The target is an MmcQ-like protein: MTLTILNDYCLSFKGALKEYPFDDTTAVYKVGNKIFALIDEERNPPRINLKCDPYYARELRELYENVTAGYHMNKKHWNTIICDRNLEDALILGWIDDSYELVYKGLSQKMKAFISNS

The starting binder is a nanobody, numbered sequentially along its chain: EVQLVESGGGVVQPGGSLRLSCAASGFTISDRQLSWVRQAPGKGPEWVSAIVSKLDSTYYADSVKGRFTISRDNSKNTLYLQMNSLRPEDTALYYCAKDHIGLSFFFRLISSQGTLVTVSS

Predicted starting complex, target first:
């Protein structure tokens, strides 16, 4: 998994915006002003923080050594994924899908309508 | 409601071919990653293939590379798995899945019956 693929995938979602609110190297991806992904661009291999259903978050941490509790995020709802060669790219991309959907579903109907119509 | 309905399974001889279909409703297949998973008799689930439409890319388990091809038809909202050069070890119940790849812990959201593929002489 490369940083370029992670970045391009996060930005492929409708209404997704990239910001650097904390420093020059921590990319934050938002939809409706809510974070769905955060990437530390200086890490090799890349690390991505993703929102996850609390029950699934614990199961993923038990299944995958590459998945740990969210770094600097709410540990109940966020995982950190180390995107090295031992973890299939398709899994990481599917978890980005899950994070975006979870965050999008929590947006107000007004915000959802705005994003759909933009 | 989200539904995934598999079809196209059957009995074939080794070396044969089958094309599985997964009809999706309640969401647009181009908006999400989709995958095929199989479960052989007496074994745990095995991830087979995924299509990531946003990257226009496909992924395969090593056991099926070069023999299976995942594809989609957006106009029919349908996912396909073309299976060629079938082997007895491909015998399994096949499922399509939204957003979940590979492991039994992720299959609790599967609400479909799957489609059975039997490869035997």
């Amino acid at each position: 998994m490369t940083l370029t693929i992670l970045n391009d995938y996060c930005l492929s979602f409708k209404g997704a915006l990239k910001e650097y609110p904390f420093d020059d190297t921590t990319a934050v991806y938002k939809v409706g002003n809510k974070i769905f992904a955060l990437i530390d661009e200086e890490r090799n291999p890349p690390r991505i923080n993703l929102k996850c259903d609390p029950y699934y978050a614990r199961e993923l941490r038990e299944l995958y050594e590459n998945v740990t509790a969210g770094y600097h995020m709410n540990k109940k709802h966020w995982n950190t994924i180390i995107c090295d060669r031992n973890l299939e790219d398709a899994l990481i991309l599917g978890w980005i899908d899950d994070s975006y959907e979870l965050v999008y579903k929590g947006l107000s109907q007004k915000m959802k309508a705005f994003i759909s119509n933009s | 409601e989200v539904q995934l309905v598999e079809s196209g399974g059957g009995v074939v001889q080794p070396g044969g071919s089958l094309r599985l279909s997964c009809a999706a409703s309640g969401f647009t297949i181009s908006d999400r990653q989709l995958s095929w998973v199989r479960q052989a008799p007496g074994k745990g689930p095995e991830w087979v293939s995924a299509i990531v439409s946003k990257l226009d890319s496909t992924y395969y388990a090593d056991s099926v590379k070069g023999r299976f091809t995942i594809s989609r038809d957006n106009s029919k909202n349908t996912l396909y798995l073309q299976m060629n050069s079938l082997r007895p070890e491909d015998t399994a119940l096949y499922y399509c899945a939204k957003d979940h790849i590979g492991l039994s812990f992720f299959f609790r959201l599967i609400s479909s019956q799957g489609t059975l593929v039997t490869v035997s002489s």

All structures and effects on binding described here are computed predictions, not measurements.

The first mutant changes G to P at position 102 of the binder, where the glycine makes no lasting contact with the target. Predicted affinity is higher. P102 rests against target Y56, E59 and L60, and new hydrogen bonds join the backbone of binder H100 to target D98 and binder S104 to target E59. The ring probably supplies nonpolar surface while stiffening the loop. This mutant becomes the parent, the best design so far, on which later mutants are built and against which they are judged.

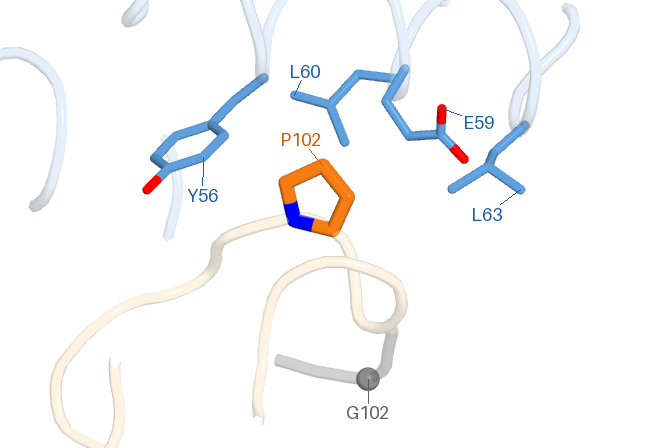
G to P at position 102 near target Y56, E59, L60 and L63, with the old binder overlaid on the new pose; the old residue is gray, the new one orange and the target's residues blue. Here and below, any dashes link polar atoms that lie close in one sampled model; the text follows the consensus of the predictions, so the two can differ.

Next comes D to K at position 99, where the binder's aspartate lies close to the like charges of target D98 and E101. The calculation strongly disfavors it, and the parent is kept. The mutant cannot be placed reliably on the target, so no contacts explain why an apparently sensible charge reversal fares so badly.

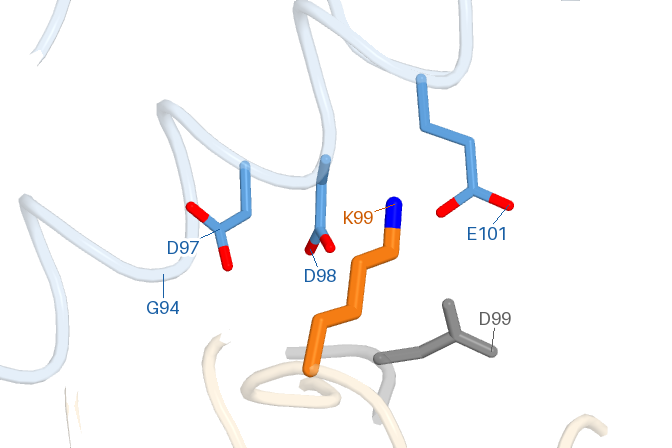
D to K at position 99, overlaid on the parent's pose, with target G94, D97, D98 and E101.

A double mutant combines Y to I at position 59 with I to V at position 101. In the parent, Y59 contacts target D89 and A90, and I101 contacts target Y56. Predicted affinity is much lower, and the pair is dropped. No dependable binding pose emerges. Both side chains shrink, so lost packing is plausible, but their effects cannot be separated.

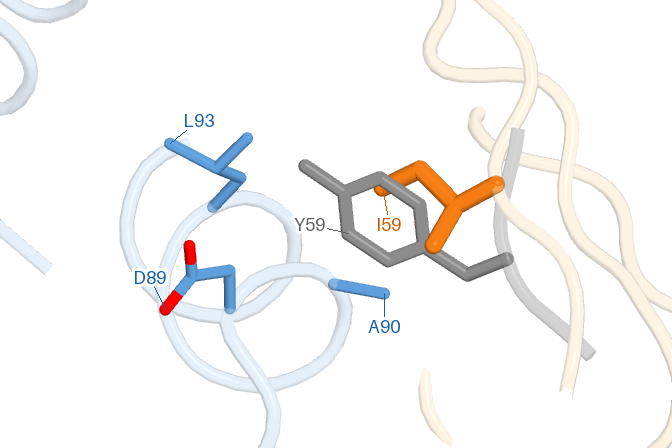
Y to I at position 59, with target D89, A90 and L93.

Now take S to R at position 104 with L to N at position 109. The serine hydrogen-bonds to target E59, and the leucine lies against target Y56. The pair is predicted to be beneficial and is carried into the parent. R104 lies along E59 and forms a salt bridge with it, while N109 hydrogen-bonds to Y56. Pairing a long cation with the glutamate is a likely contributor, although neither substitution is tested alone.

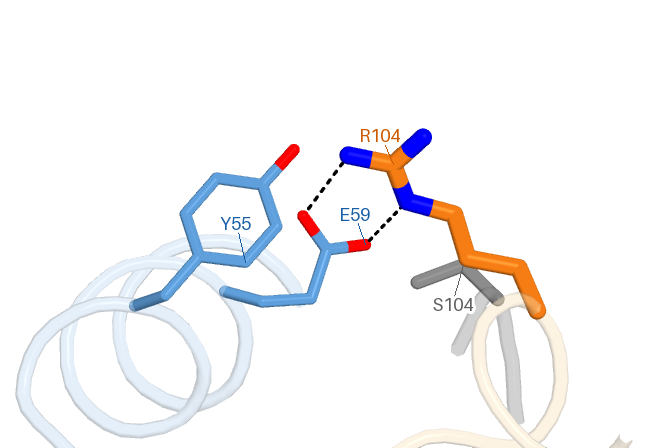
S to R at position 104, with target Y55 and E59.

The next substitutions are Q to M at position 33 and N to K at position 109. Binder Q33 hydrogen-bonds to the backbone of target A90 and, through its own backbone, to target D97; N109 has its bond to target Y56. The calculation favors this mutant, which becomes the parent. M33 keeps the backbone bond and nestles against target A90, L93, G94 and D97, whereas K109 only grazes Y56. A flexible, nonpolar methionine may suit the space that a glycine leaves on a helix surface, though the gain belongs to the pair.

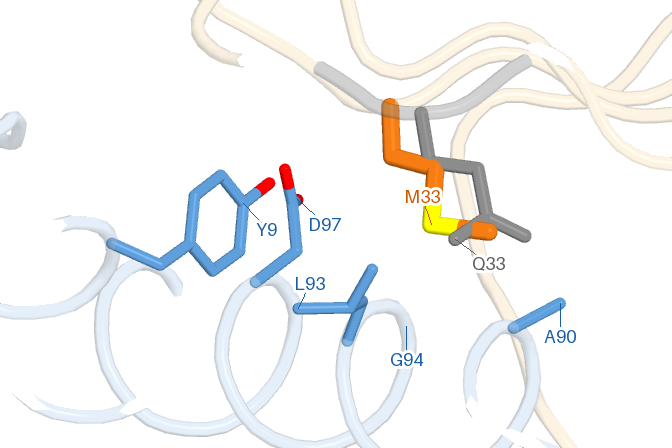
Q to M at position 33, with target Y9, A90, L93, G94 and D97.

Consider M to Q at position 33 together with V to T at position 52. The methionine covers the patch around target G94, and the valine touches target Y9. This is predicted to be strongly deleterious, so the parent stands. Q33 again bonds to the A90 backbone but packs only against G94. T52 contacts target Y9 and L93, and binder S53 gains hydrogen bonds to target Y9 and D97. The added polar contacts apparently cannot replace the lost nonpolar packing.

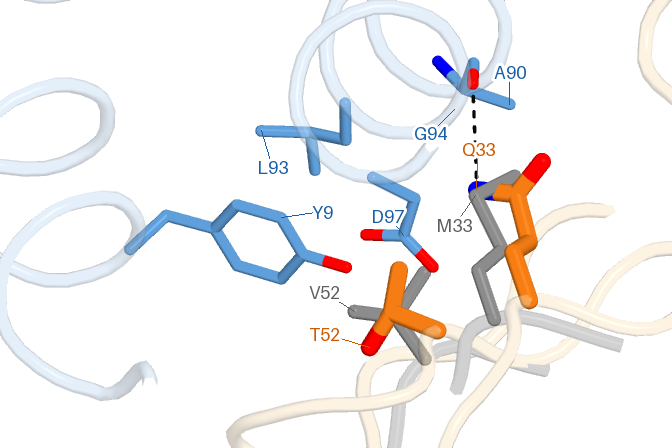
M to Q at position 33 and V to T at position 52, with target Y9, A90, L93, G94 and D97.

Another mutant carries R to N at position 32 and R to H at position 104. Binder R32 forms salt bridges with target D97, D98 and E101, as R104 does with target E59. Predicted affinity is far lower, and both arginines stay. N32 has no persistent partner, and H104 touches target L63 instead of pairing with E59. Losing charge complementarity at both acidic sites is the likely cause.

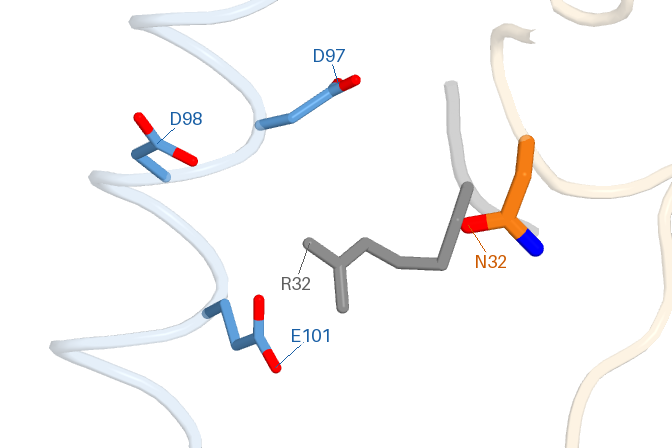
R to N at position 32, with target D97, D98 and E101.

D to K at position 99 is then paired with H to K at position 100. Binder D99 sits near target D98, while H100 fits against target G94, D97 and D98, hydrogen-bonding to D98 and the G94 backbone. The combination is predicted to be very harmful and is set aside. Its position on the target is uncertain, as it was with K99 alone, so the result says little about the histidine. Perhaps D99 helps to shape the binder's own loop.

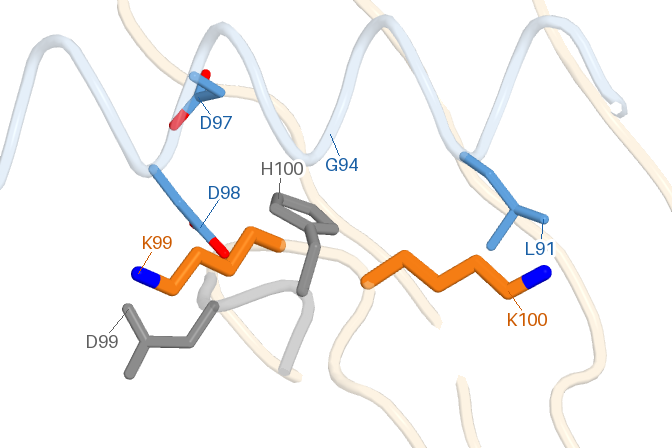
D to K at position 99 and H to K at position 100, overlaid on the parent's pose, with target L91, G94, D97 and D98.

Next are I to P at position 101 and R to S at position 104, replacing residues that contact target Y56 and E59, respectively. The calculation heavily disfavors the pair, leaving the parent unchanged. P101 still meets Y56, but S104 offers E59 a hydrogen bond in place of a salt bridge, and binder R32, M33 and H100 lose their packing against target D97. Both the missing charge and an altered loop may contribute.

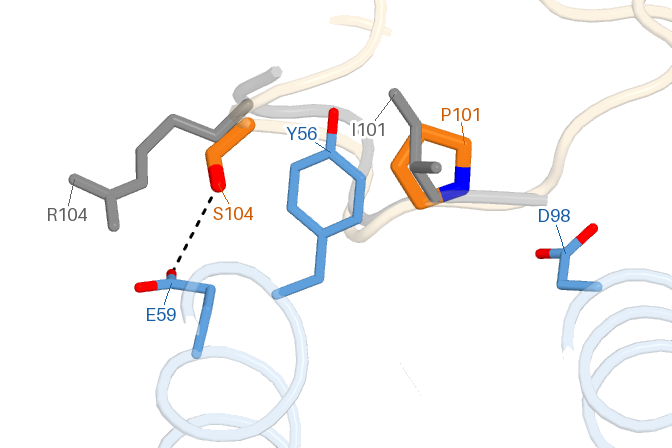
I to P at position 101 and R to S at position 104, with target Y56, E59 and D98.

A single substitution, I to L at position 101, swaps the side chain lying against target Y56 for its isomer. Predicted affinity is lower, and isoleucine is retained. Leucine also touches Y56, so the contacts do not explain the difference. Isoleucine's branching next to the backbone may suit the loop better.

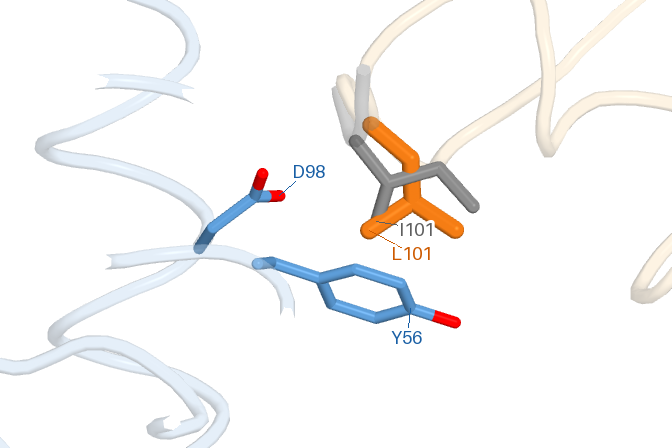
I to L at position 101, with target Y56 and D98.

With K to Q at position 54, the residue replaced leans on target Y9 and S12. The substitution is predicted to be neutral and is not adopted. Glutamine keeps both contacts, which suggests that this position contributes through packing and does not need a charge.

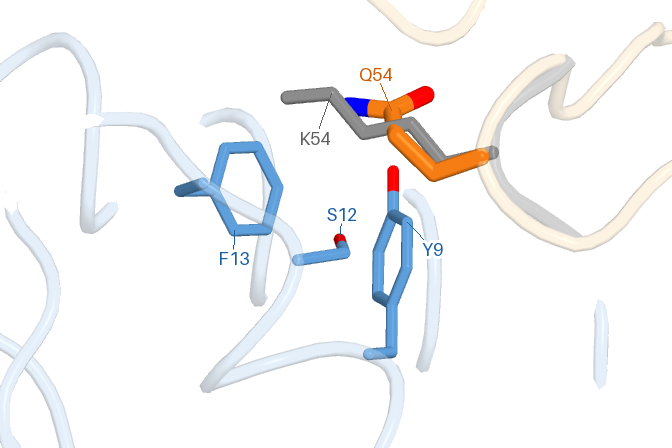
K to Q at position 54, with target Y9, S12 and F13.

F to S at position 105 replaces a ring that contacts target Y56 and E59. Predicted affinity is about the same, and the parent keeps F105. The serine still touches Y56 and hydrogen-bonds to E59, while binder R104 gains a salt bridge to target E62 and binder P102 reaches target L63. These contacts may offset the loss of the ring.

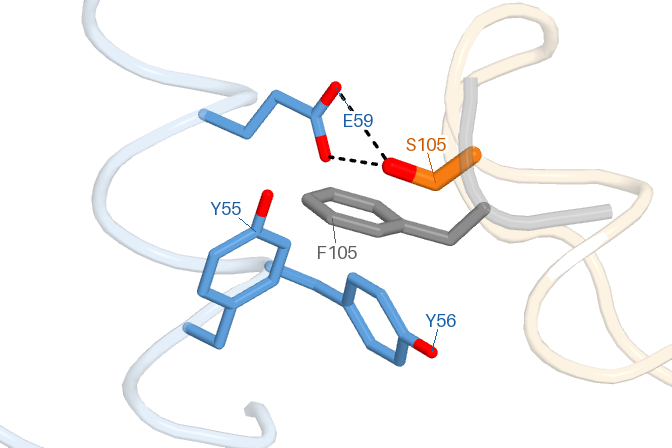
F to S at position 105, with target Y55, Y56 and E59.

Now combine M to Y at position 33 with I to Y at position 101. The methionine lies on the target helix from A90 to D97, and the isoleucine on target Y56. The mutant is predicted to be highly deleterious and is discarded. No trustworthy pose is found. Either aromatic ring could be too bulky for its site, but that is conjecture.

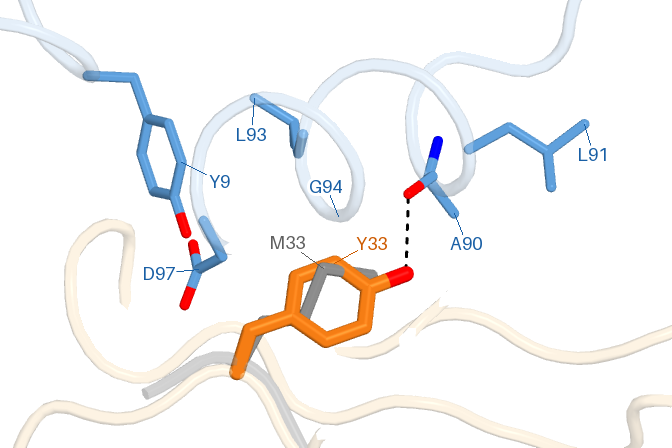
M to Y at position 33, with target Y9, A90, L91, L93, G94 and D97.

V to S at position 52 comes with I to P at position 101; the old side chains touch target Y9 and Y56, respectively. The calculation disfavors this mutant, and the parent remains. The binder shifts on the target: S52 keeps Y9, P101 only brushes Y56 and L91, and binder R32 loses its salt bridge to target D97. Binder S53 again gains hydrogen bonds without a net benefit. The loss is milder than when P101 accompanied S104, hinting that removing R104 mattered there.

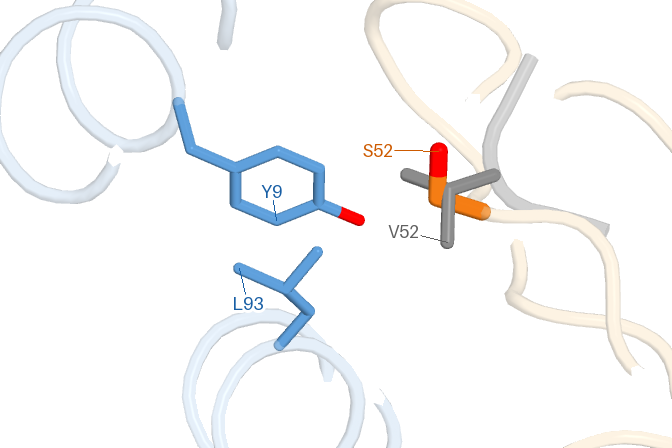
V to S at position 52, with target Y9 and L93.

Another pair is M to L at position 33 and K to W at position 109. Binder M33 spreads over target A90, L93, G94 and D97, while K109 hardly reaches target Y56. Predicted affinity is much lower, and neither substitution is kept. The mutant has no well-defined placement on the target. Branched leucine may fit less well than methionine, or tryptophan may disturb the loop.

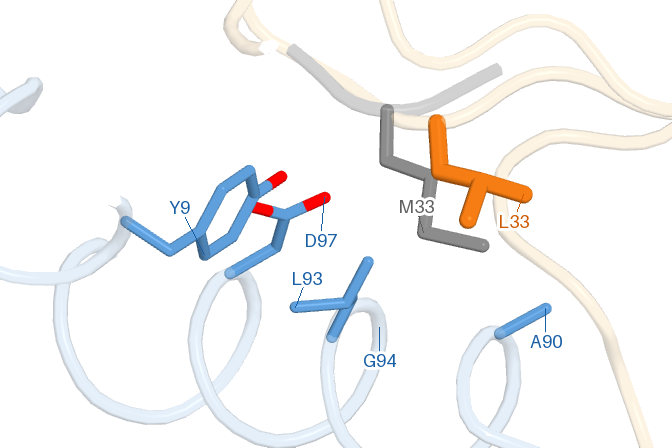
M to L at position 33, with target Y9, A90, L93, G94 and D97.

R to K at position 104 changes the residue that forms a salt bridge with target E59. The substitution is predicted to be harmless but brings no gain, so arginine stays. Lysine lies against E59 and preserves the bridge. Together with the serine and histidine mutants, this suggests that positive charge matters more here than arginine's particular shape.

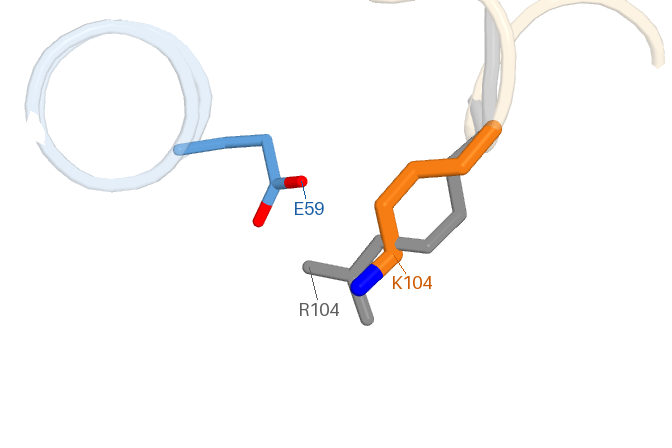
R to K at position 104, with target E59.

The best design overall differs from the start by Q to M at position 33, G to P at position 102, S to R at position 104 and L to K at position 109. Its predicted affinity is much higher than that of the start, and its interface is modelled with confidence.

Its sequence is: EVQLVESGGGVVQPGGSLRLSCAASGFTISDRMLSWVRQAPGKGPEWVSAIVSKLDSTYYADSVKGRFTISRDNSKNTLYLQMNSLRPEDTALYYCAKDHIPLRFFFRKISSQGTLVTVSS

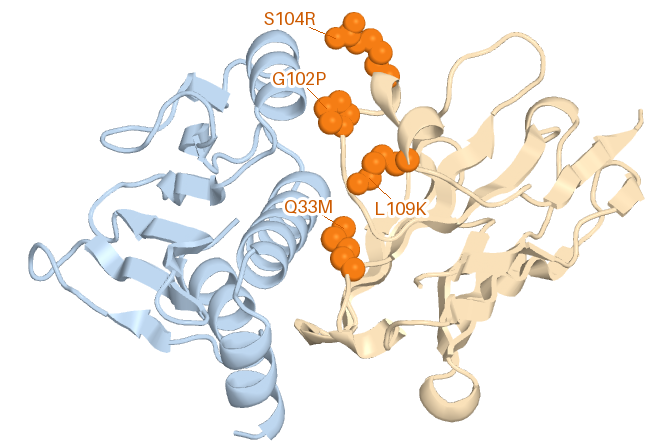
The whole final complex, with the target pale blue, the binder pale orange and the side chains that differ from the start as orange spheres.

Against this target, the predictions favor close packing on the helices, flanked by positive charges that meet acidic side chains. Along the target helix from A90 to E101, they favor a flexible, nonpolar methionine at binder position 33 and an arginine at 32 facing D97, D98 and E101, with binder H100 hydrogen-bonding alongside. Binder V52, L55 and Y59 extend the packing over target Y9, A90 and L93. Around target Y56, E59 and L60, the preferred binder residues are isoleucine at 101, proline at 102 and either arginine or lysine at 104. Position 54 tolerates glutamine and 105 tolerates serine, while K109 makes little contact.

The predictions disfavor lysine at binder position 99, despite the nearby acids, and even the modest change to leucine at 101. On the less direct evidence of double mutants, they also advise against removing the charges at 32 and 104, putting glutamine, leucine or tyrosine at 33, making 52 polar, or shrinking Y59.